# Shaping a nanobody against a DUF433 protein

The starting design is a nanobody modelled against a DUF433 domain-containing protein from Agromyces. Its CDR1 and CDR2 loops sit against a target loop, while CDR3 lays three phenylalanines along the neighbouring helical surface.

Target sequence: MKATEPRLTRAVVEWTGWGTAPVPVRDDARVIARFGATAGPALVKAARRLEADYTGCSAEFRTRHPELGVDAVEALAWANAHDTL

Starting nanobody: DVQLVESGGGLVQAGGSLRLSCAASGFTFSDYPMYWGRQAPGKGREWVSGITQGGDFTAYASSVKGRFTISRDNAKNTLYLQMNNLKPEDTALYYCARFRFGESSESGFYWGQGTQVTVSS

Co-folded model of the target and the binder:
Amino acid sequence: MKATEPRLTRAVVEWTGWGTAPVPVRDDARVIARFGATAGPALVKAARRLEADYTGCSAEFRTRHPELGVDAVEALAWANAHDTL
Amino acid sequence: DVQLVESGGGLVQAGGSLRLSCAASGFTFSDYPMYWGRQAPGKGREWVSGITQGGDFTAYASSVKGRFTISRDNAKNTLYLQMNNLKPEDTALYYCARFRFGESSESGFYWGQGTQVTVSS
């Protein structure tokens, strides 16, 4: 089944910096600039909530969040791995 | 199978230079950010430097900033670390690393076997 939340998926990737930063960044301003002053803050809040919900197990997380594309899960796993480096 | 093979280490006098290489295989190299870490005798492993998938952005530990330069050649599947103005405290086993993600429930990093750098005073 394909992800049903493409904006949220992209927002998580942008927020963490996966692909654009050498280490995870959690960049609220980047998301707000990308998605605008109305949607941006809501997407930042959602990304932060998803990161707080990530338990270190990507398979388990994907089961609980089938709405997310794999790129967002990879970005969160990357951020988590760096926090424990 | 993911393989990371470091080379280029050796013995060098303080103030000298070395260039480390990491040959990568078993994955699409350009899809992953890459890292150098090091482990001095009797100490834990520490982060040294990282580089984005395309090589456009880099980061460095404060202890090496201005002296070390990370780079990558995605056509050759190779990661590099140019180390200048080496100091005795740079003595360590140097590892390259790739972020690990997949169907296993484990996250973390793949590490190479390391290459020894020894800086004499």

Numbering is sequential along each chain and follows no antibody scheme. The nanobody's F99, F101 and F109 cover much of the stretch from target V70 to L85, and its framework residues W47 and W111 also reach target L85. Its Y35 hydrogen-bonds to target W78, H82 and the P22 backbone.

All structures and binding effects here are model predictions, so experiments might tell a different story. Each trial alters the template, meaning the best nanobody so far.

## Around the target loop

Problem: The nanobody's G50 only grazes target P22. What does G50M do?

Solution: Predicted affinity decreases sharply, and the nanobody can no longer be placed reliably. There is probably too little room for methionine where glycine sits.

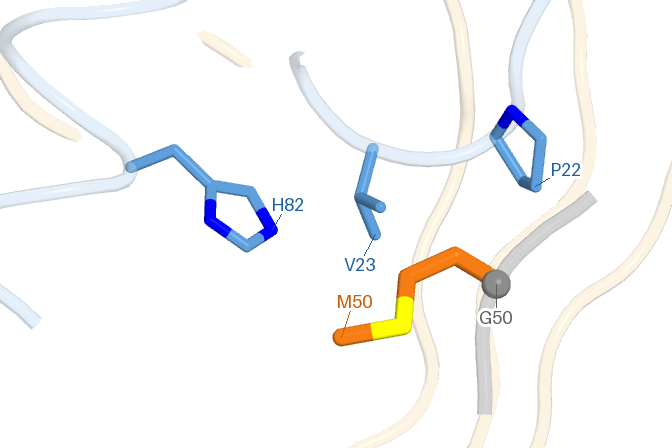
G50M near target P22, V23 and H82, with the old side chain gray, the new one orange and target residues blue. These views use one predicted model apiece and draw its polar contacts as dashes; the text goes by what most predictions agree on, which may be fewer bonds.

Problem: P33 rests against target W18. How does P33F fare?

Solution: It brings a large predicted loss, with no dependable pose to inspect. A phenyl ring may be too bulky for the space that proline fills.

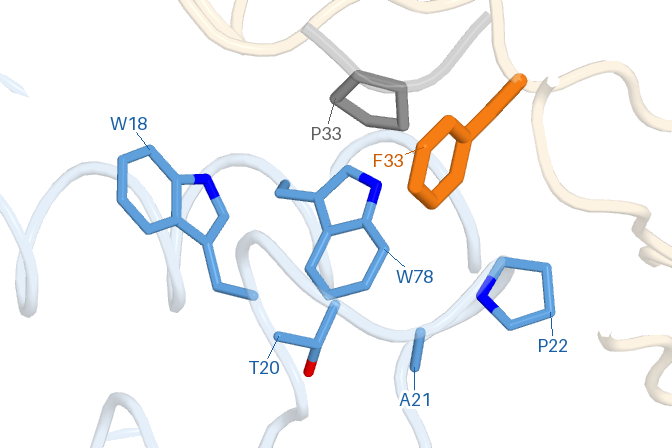
P33F among target W18, P22 and W78.

Problem: Q53 brushes target W18 and G19, S105 skims target G56 to S58, and F109 lies against target A81, H82 and L85. What follows from Q53H/S105V/F109N?

Solution: Computed binding goes far down and the pose becomes uncertain, so the starting design is still the template. Trading F109's hydrophobic ring for a small amide is a plausible cause, but the three changes are not separated.

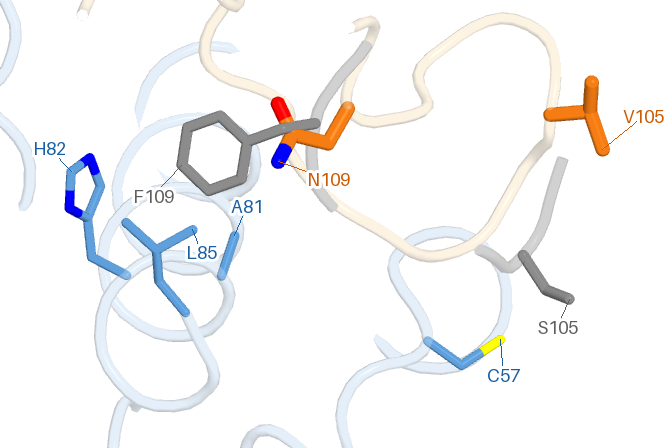
F109N and S105V laid onto the earlier pose, with target C57, A81, H82 and L85.

Problem: F57 leans on target P22. What happens with F57D?

Solution: Predicted affinity increases, and D57 enters the template. Aspartate still touches target P22. Elsewhere, W47 reaches target H82, and the backbones of G102 and E103 hydrogen-bond to target S58 and A59 respectively. A small, water-friendly side chain may let the whole nanobody settle better, though the local contact alone does not explain the gain.

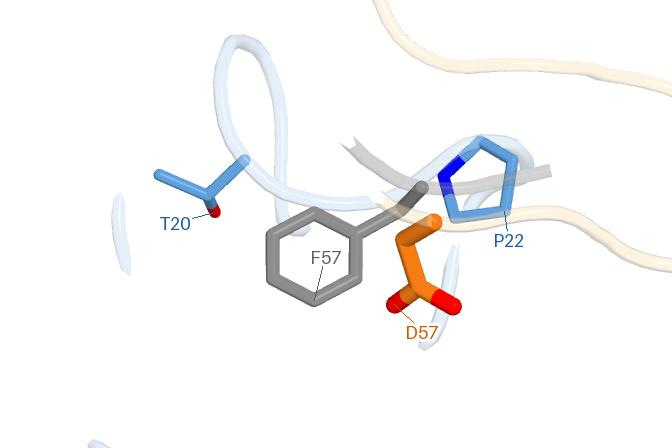
F57D beside target T20 and P22.

## CDR3 on the helices

Problem: F99 contacts target W18, A77, W78 and A81; F101 covers target S58, V70, V73, E74 and A77; F109 meets target A81, H82 and L85. What does F99H/F101V/F109Y do?

Solution: Predicted affinity is about the same, and the template stays. H99 hydrogen-bonds to target E74 and Y109 to target H82, while V101 touches only target E74. The new polar contacts may offset the lost hydrophobic packing.

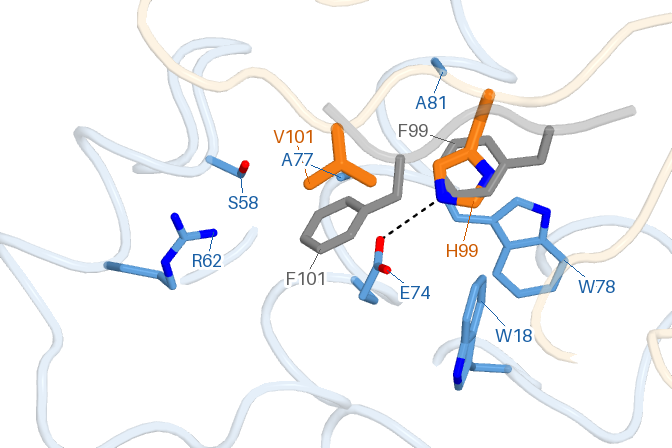
F99H and F101V with target W18, E74, A77 and W78.

Problem: G102 hydrogen-bonds through its backbone to target S58. How does G102S compare?

Solution: Computed binding goes up, and S102 is carried forward. The same backbone bond remains, so the contacts offer no explanation. Serine is less flexible than glycine and may help hold CDR3 in its bound shape.

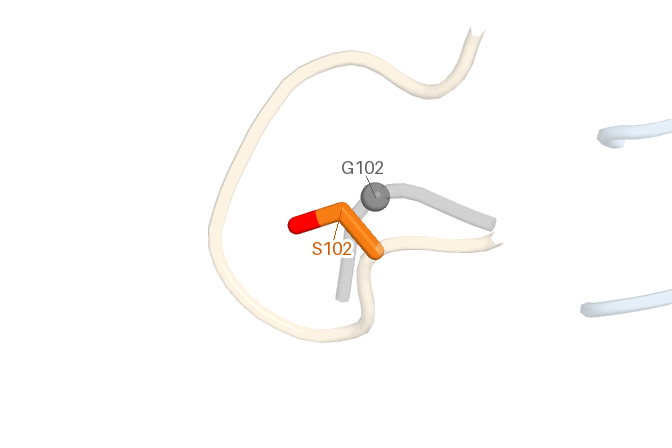
G102S, with no target residue near enough to draw.

Problem: F101 spreads over target S58, V70, V73, E74 and A77. What comes of F101P?

Solution: Predicted affinity is much lower. Proline hardly reaches the patch, and E103 loses both its backbone bond to target A59 and its salt bridge to target R62. Besides removing the aromatic ring, the change probably distorts the loop.

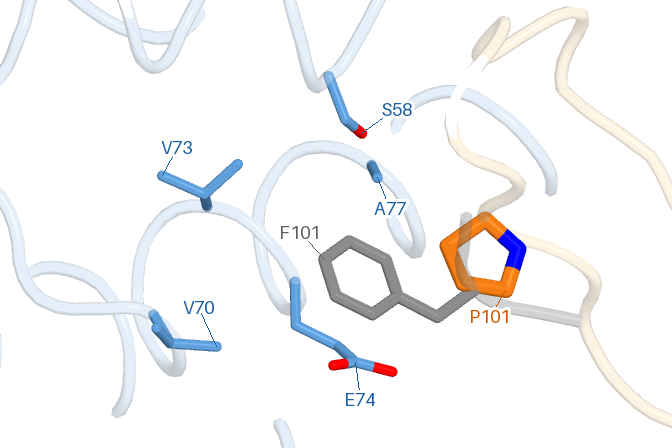
F101P facing target S58, V70, V73, E74 and A77.

## Across loop and helices

Problem: Y35 hydrogen-bonds to target P22 and W78 and touches target H82. Q53 rests on target G19, and F99 on target W18, A77, W78 and A81. What about Y35N/Q53H/F99M?

Solution: The result is a large predicted loss. N35 and H53 make only glancing contact, and M99 keeps just target A77 and W78. Asparagine seems too short to replace tyrosine's hydrogen bonds, although any of the three changes could contribute.

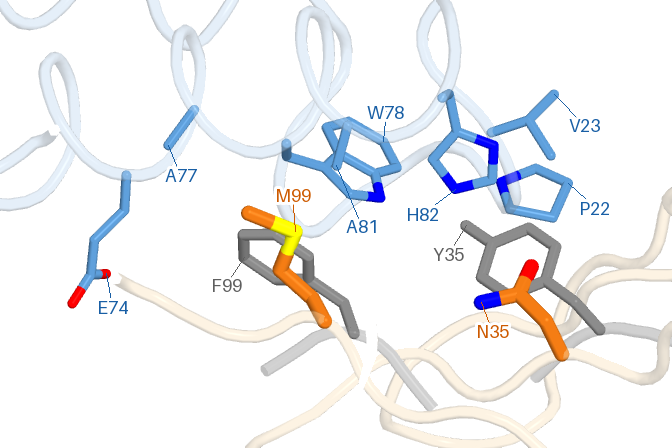
F99M and Y35N with target P22, A77, W78 and H82.

Problem: P33 sits against target W18. Where does P33W lead?

Solution: Computed binding goes down steeply. Tryptophan touches target G19 through P22 and W78, but T52 loses target A21, Q53 loses target G19, and E103 loses its backbone bond to target A59. As with phenylalanine, the bulk appears to disturb the fit: one residue can gain contacts at its neighbours' expense.

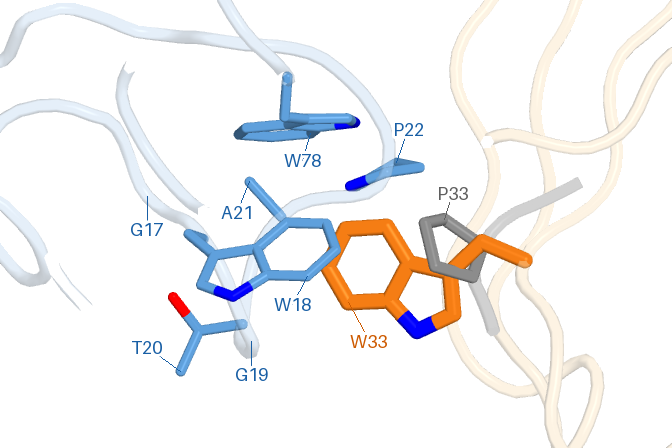
P33W against target G17 to P22 and W78.

Problem: T52 contacts target A21 and P22. E103 has a backbone bond to target A59 and a salt bridge to target R62, while S104 grazes target A59. What does T52S/E103L/S104T bring?

Solution: A predicted gain follows, and all three changes join the template. L103 keeps the backbone bond and nestles against target R62 and V70. S52 holds target P22, T104 stays peripheral, and Q53 gains a hydrogen bond to the target G19 backbone. Leucine's packing may be worth more than the salt bridge, but no trial isolates it.

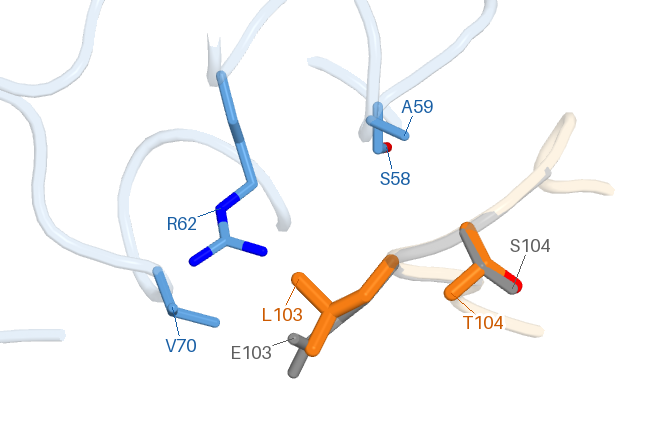
E103L and S104T near target S58, A59, R62 and V70.

Problem: F99 fits among target W18, A77, W78 and A81. How does F99W do?

Solution: Predicted affinity decreases. Tryptophan keeps those partners and hydrogen-bonds to target E74, yet S52 and Q53 lose hold of target P22 and G19. The larger ring may nudge CDR2 away from the target loop.

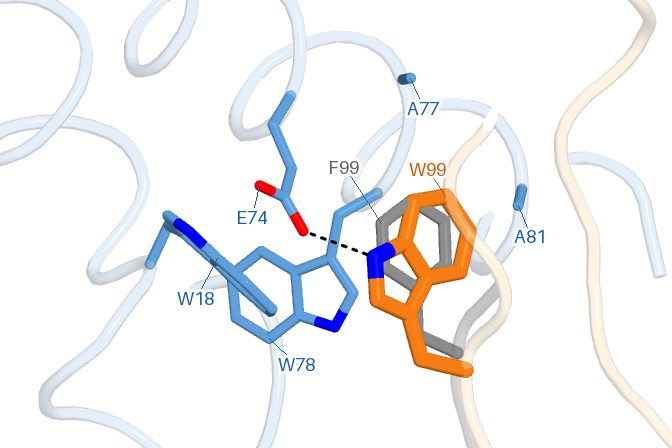
F99W among target W18, E74, A77, W78 and A81.

Problem: Q53 touches target G19 and hydrogen-bonds to its backbone. What is the effect of Q53L?

Solution: Computed binding is essentially unchanged, and the template keeps Q53. Leucine retains the contact without the hydrogen bond. That bond may be worth little, perhaps because water can take its place.

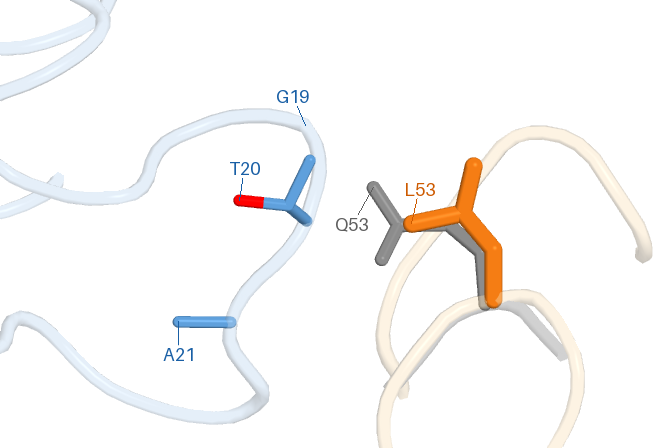
Q53L beside target G19, T20 and A21.

## The patch around target V70 and V73

Problem: In the current template, F101 lies across target V70, V73, E74 and A77. What happens with F101L?

Solution: Predicted affinity is lower. Leucine contacts only target E74. It is hydrophobic, but apparently lacks the reach and flat face needed to cover the two valines and the alanine.

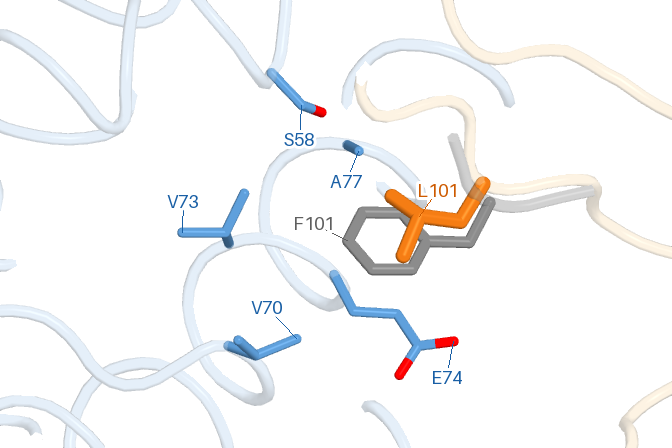
F101L with target V70, V73, E74 and A77.

Problem: With F101 on that same patch, what does F101V do alone?

Solution: Computed binding goes down markedly. Valine touches only target E74, and although L103 picks up target V73, that seems too little to replace the ring. The level result for F99H/F101V/F109Y therefore suggests compensation by the other changes, though that trial uses an earlier template.

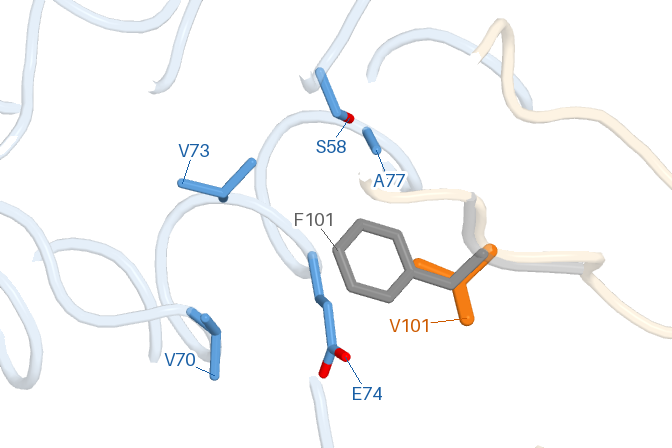
F101V opposite target V70, V73, E74 and A77.

Problem: P33 meets target W18, Q53 bonds to target G19, and F101 covers target V70, V73, E74 and A77. How does P33A/Q53S/F101Y fare?

Solution: It gives a predicted loss. A33 and S53 largely let go of the target, while Y101 contacts target S58, E74 and A77 but neither valine. Tyrosine's hydroxyl may suit that nonpolar spot poorly, though the two shortened side chains could matter as much.

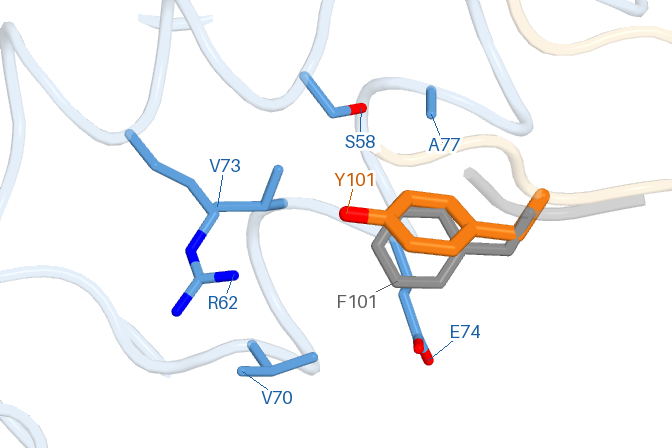
F101Y near target S58, V70, V73, E74 and A77.

## The CDR2 and CDR3 flanks

Problem: The nanobody's T58 lightly brushes target P22. What does T58Y do?

Solution: Predicted affinity holds about steady, and T58 stays. Tyrosine makes the same faint contact, suggesting that the extra bulk lies outside the interface.

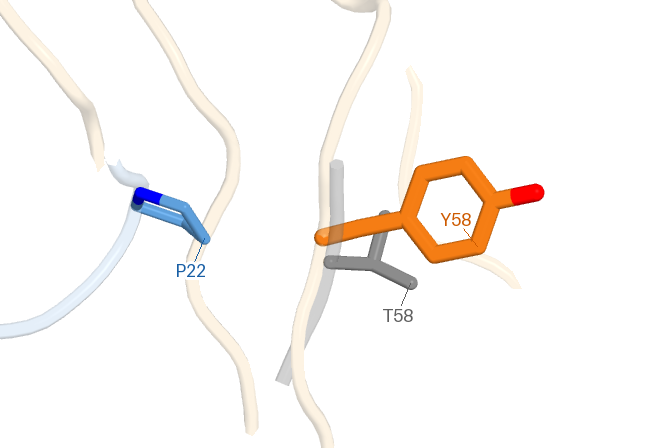
T58Y near target P22.

Problem: F101 presses on target V70, V73, E74 and A77. What follows from F101I?

Solution: Predicted affinity decreases greatly. Isoleucine reaches only target E74. Leucine does the same at a smaller cost, so contacts do not explain the difference. Isoleucine and valine both branch next to the backbone, which may suit this loop less well.

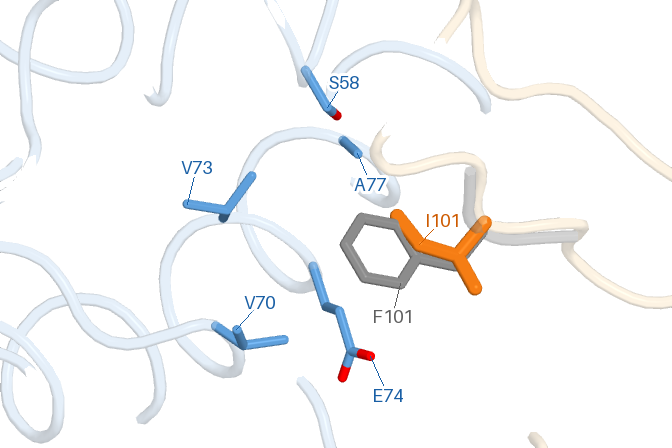
F101I facing target V70, V73, E74 and A77.

Problem: S52 rests on target P22, T104 skims target A59, and S107 brushes target G56, S58, A77 and A81. What comes of S52D/T104D/S107G?

Solution: Predicted affinity is far lower, and the template stands. D52 slips back from target P22, while D104 and G107 make only faint contact. Q53 and L103 lose their hydrogen bonds to the backbones of target G19 and A59. A charge beside the nonpolar proline or a looser CDR3 could be responsible.

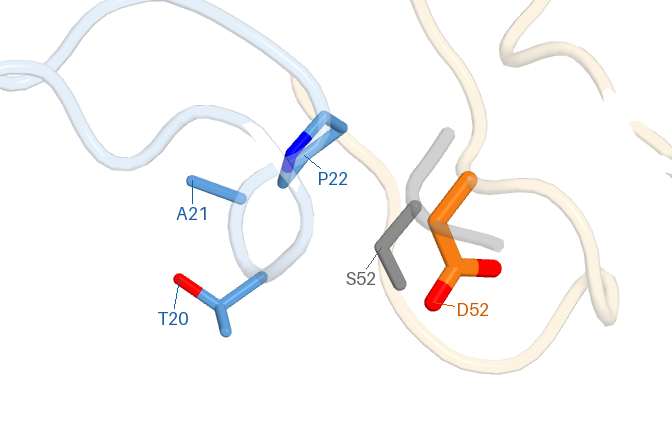
S52D beside target T20, A21 and P22.

## The whole interface

The best design carries T52S/F57D/G102S/E103L/S104T. Its predicted affinity is much higher than the starting design's, and its interface is modelled with confidence.

Final nanobody: DVQLVESGGGLVQAGGSLRLSCAASGFTFSDYPMYWGRQAPGKGREWVSGISQGGDDTAYASSVKGRFTISRDNAKNTLYLQMNNLKPEDTALYYCARFRFSLTSESGFYWGQGTQVTVSS

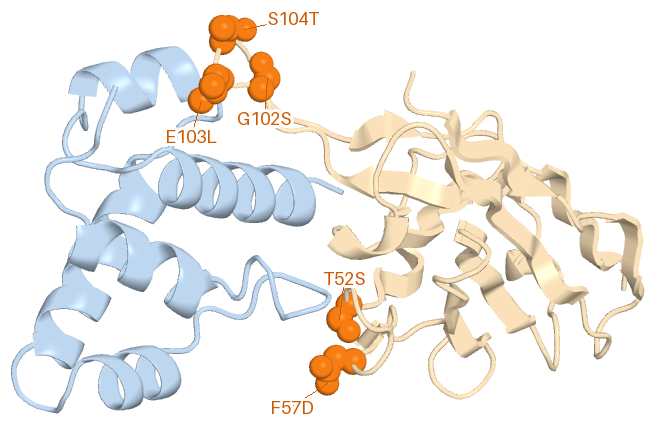
The final complex, with the target pale blue, the nanobody pale orange and side chains that differ from the start as orange spheres.

The predictions favor a binder that lays aromatic rings along the target's helices. Phenylalanine at 101, covering target V70, V73, E74 and A77, beats every replacement tried alone. At 99, beside target W18 and W78, phenylalanine does better than tryptophan. Y35 supplies hydrogen bonds, while F109, W47 and W111 gather around target L85, though none of these four is tested individually.

Around that core, the predictions favor aspartate over phenylalanine at 57, serine over glycine at 102, and a CDR3 backbone able to hydrogen-bond with target S58 and A59. Leucine at 103, against target R62 and V70, does well in the company of S52 and T104. Positions 53 and 58 show some tolerance.

They argue against bulk at 33 and 50, against proline or aliphatic side chains alone at 101, and, less certainly, against a charge at 52. As modelled, this target wants compact residues facing its loop and broad hydrophobic ones on its helices.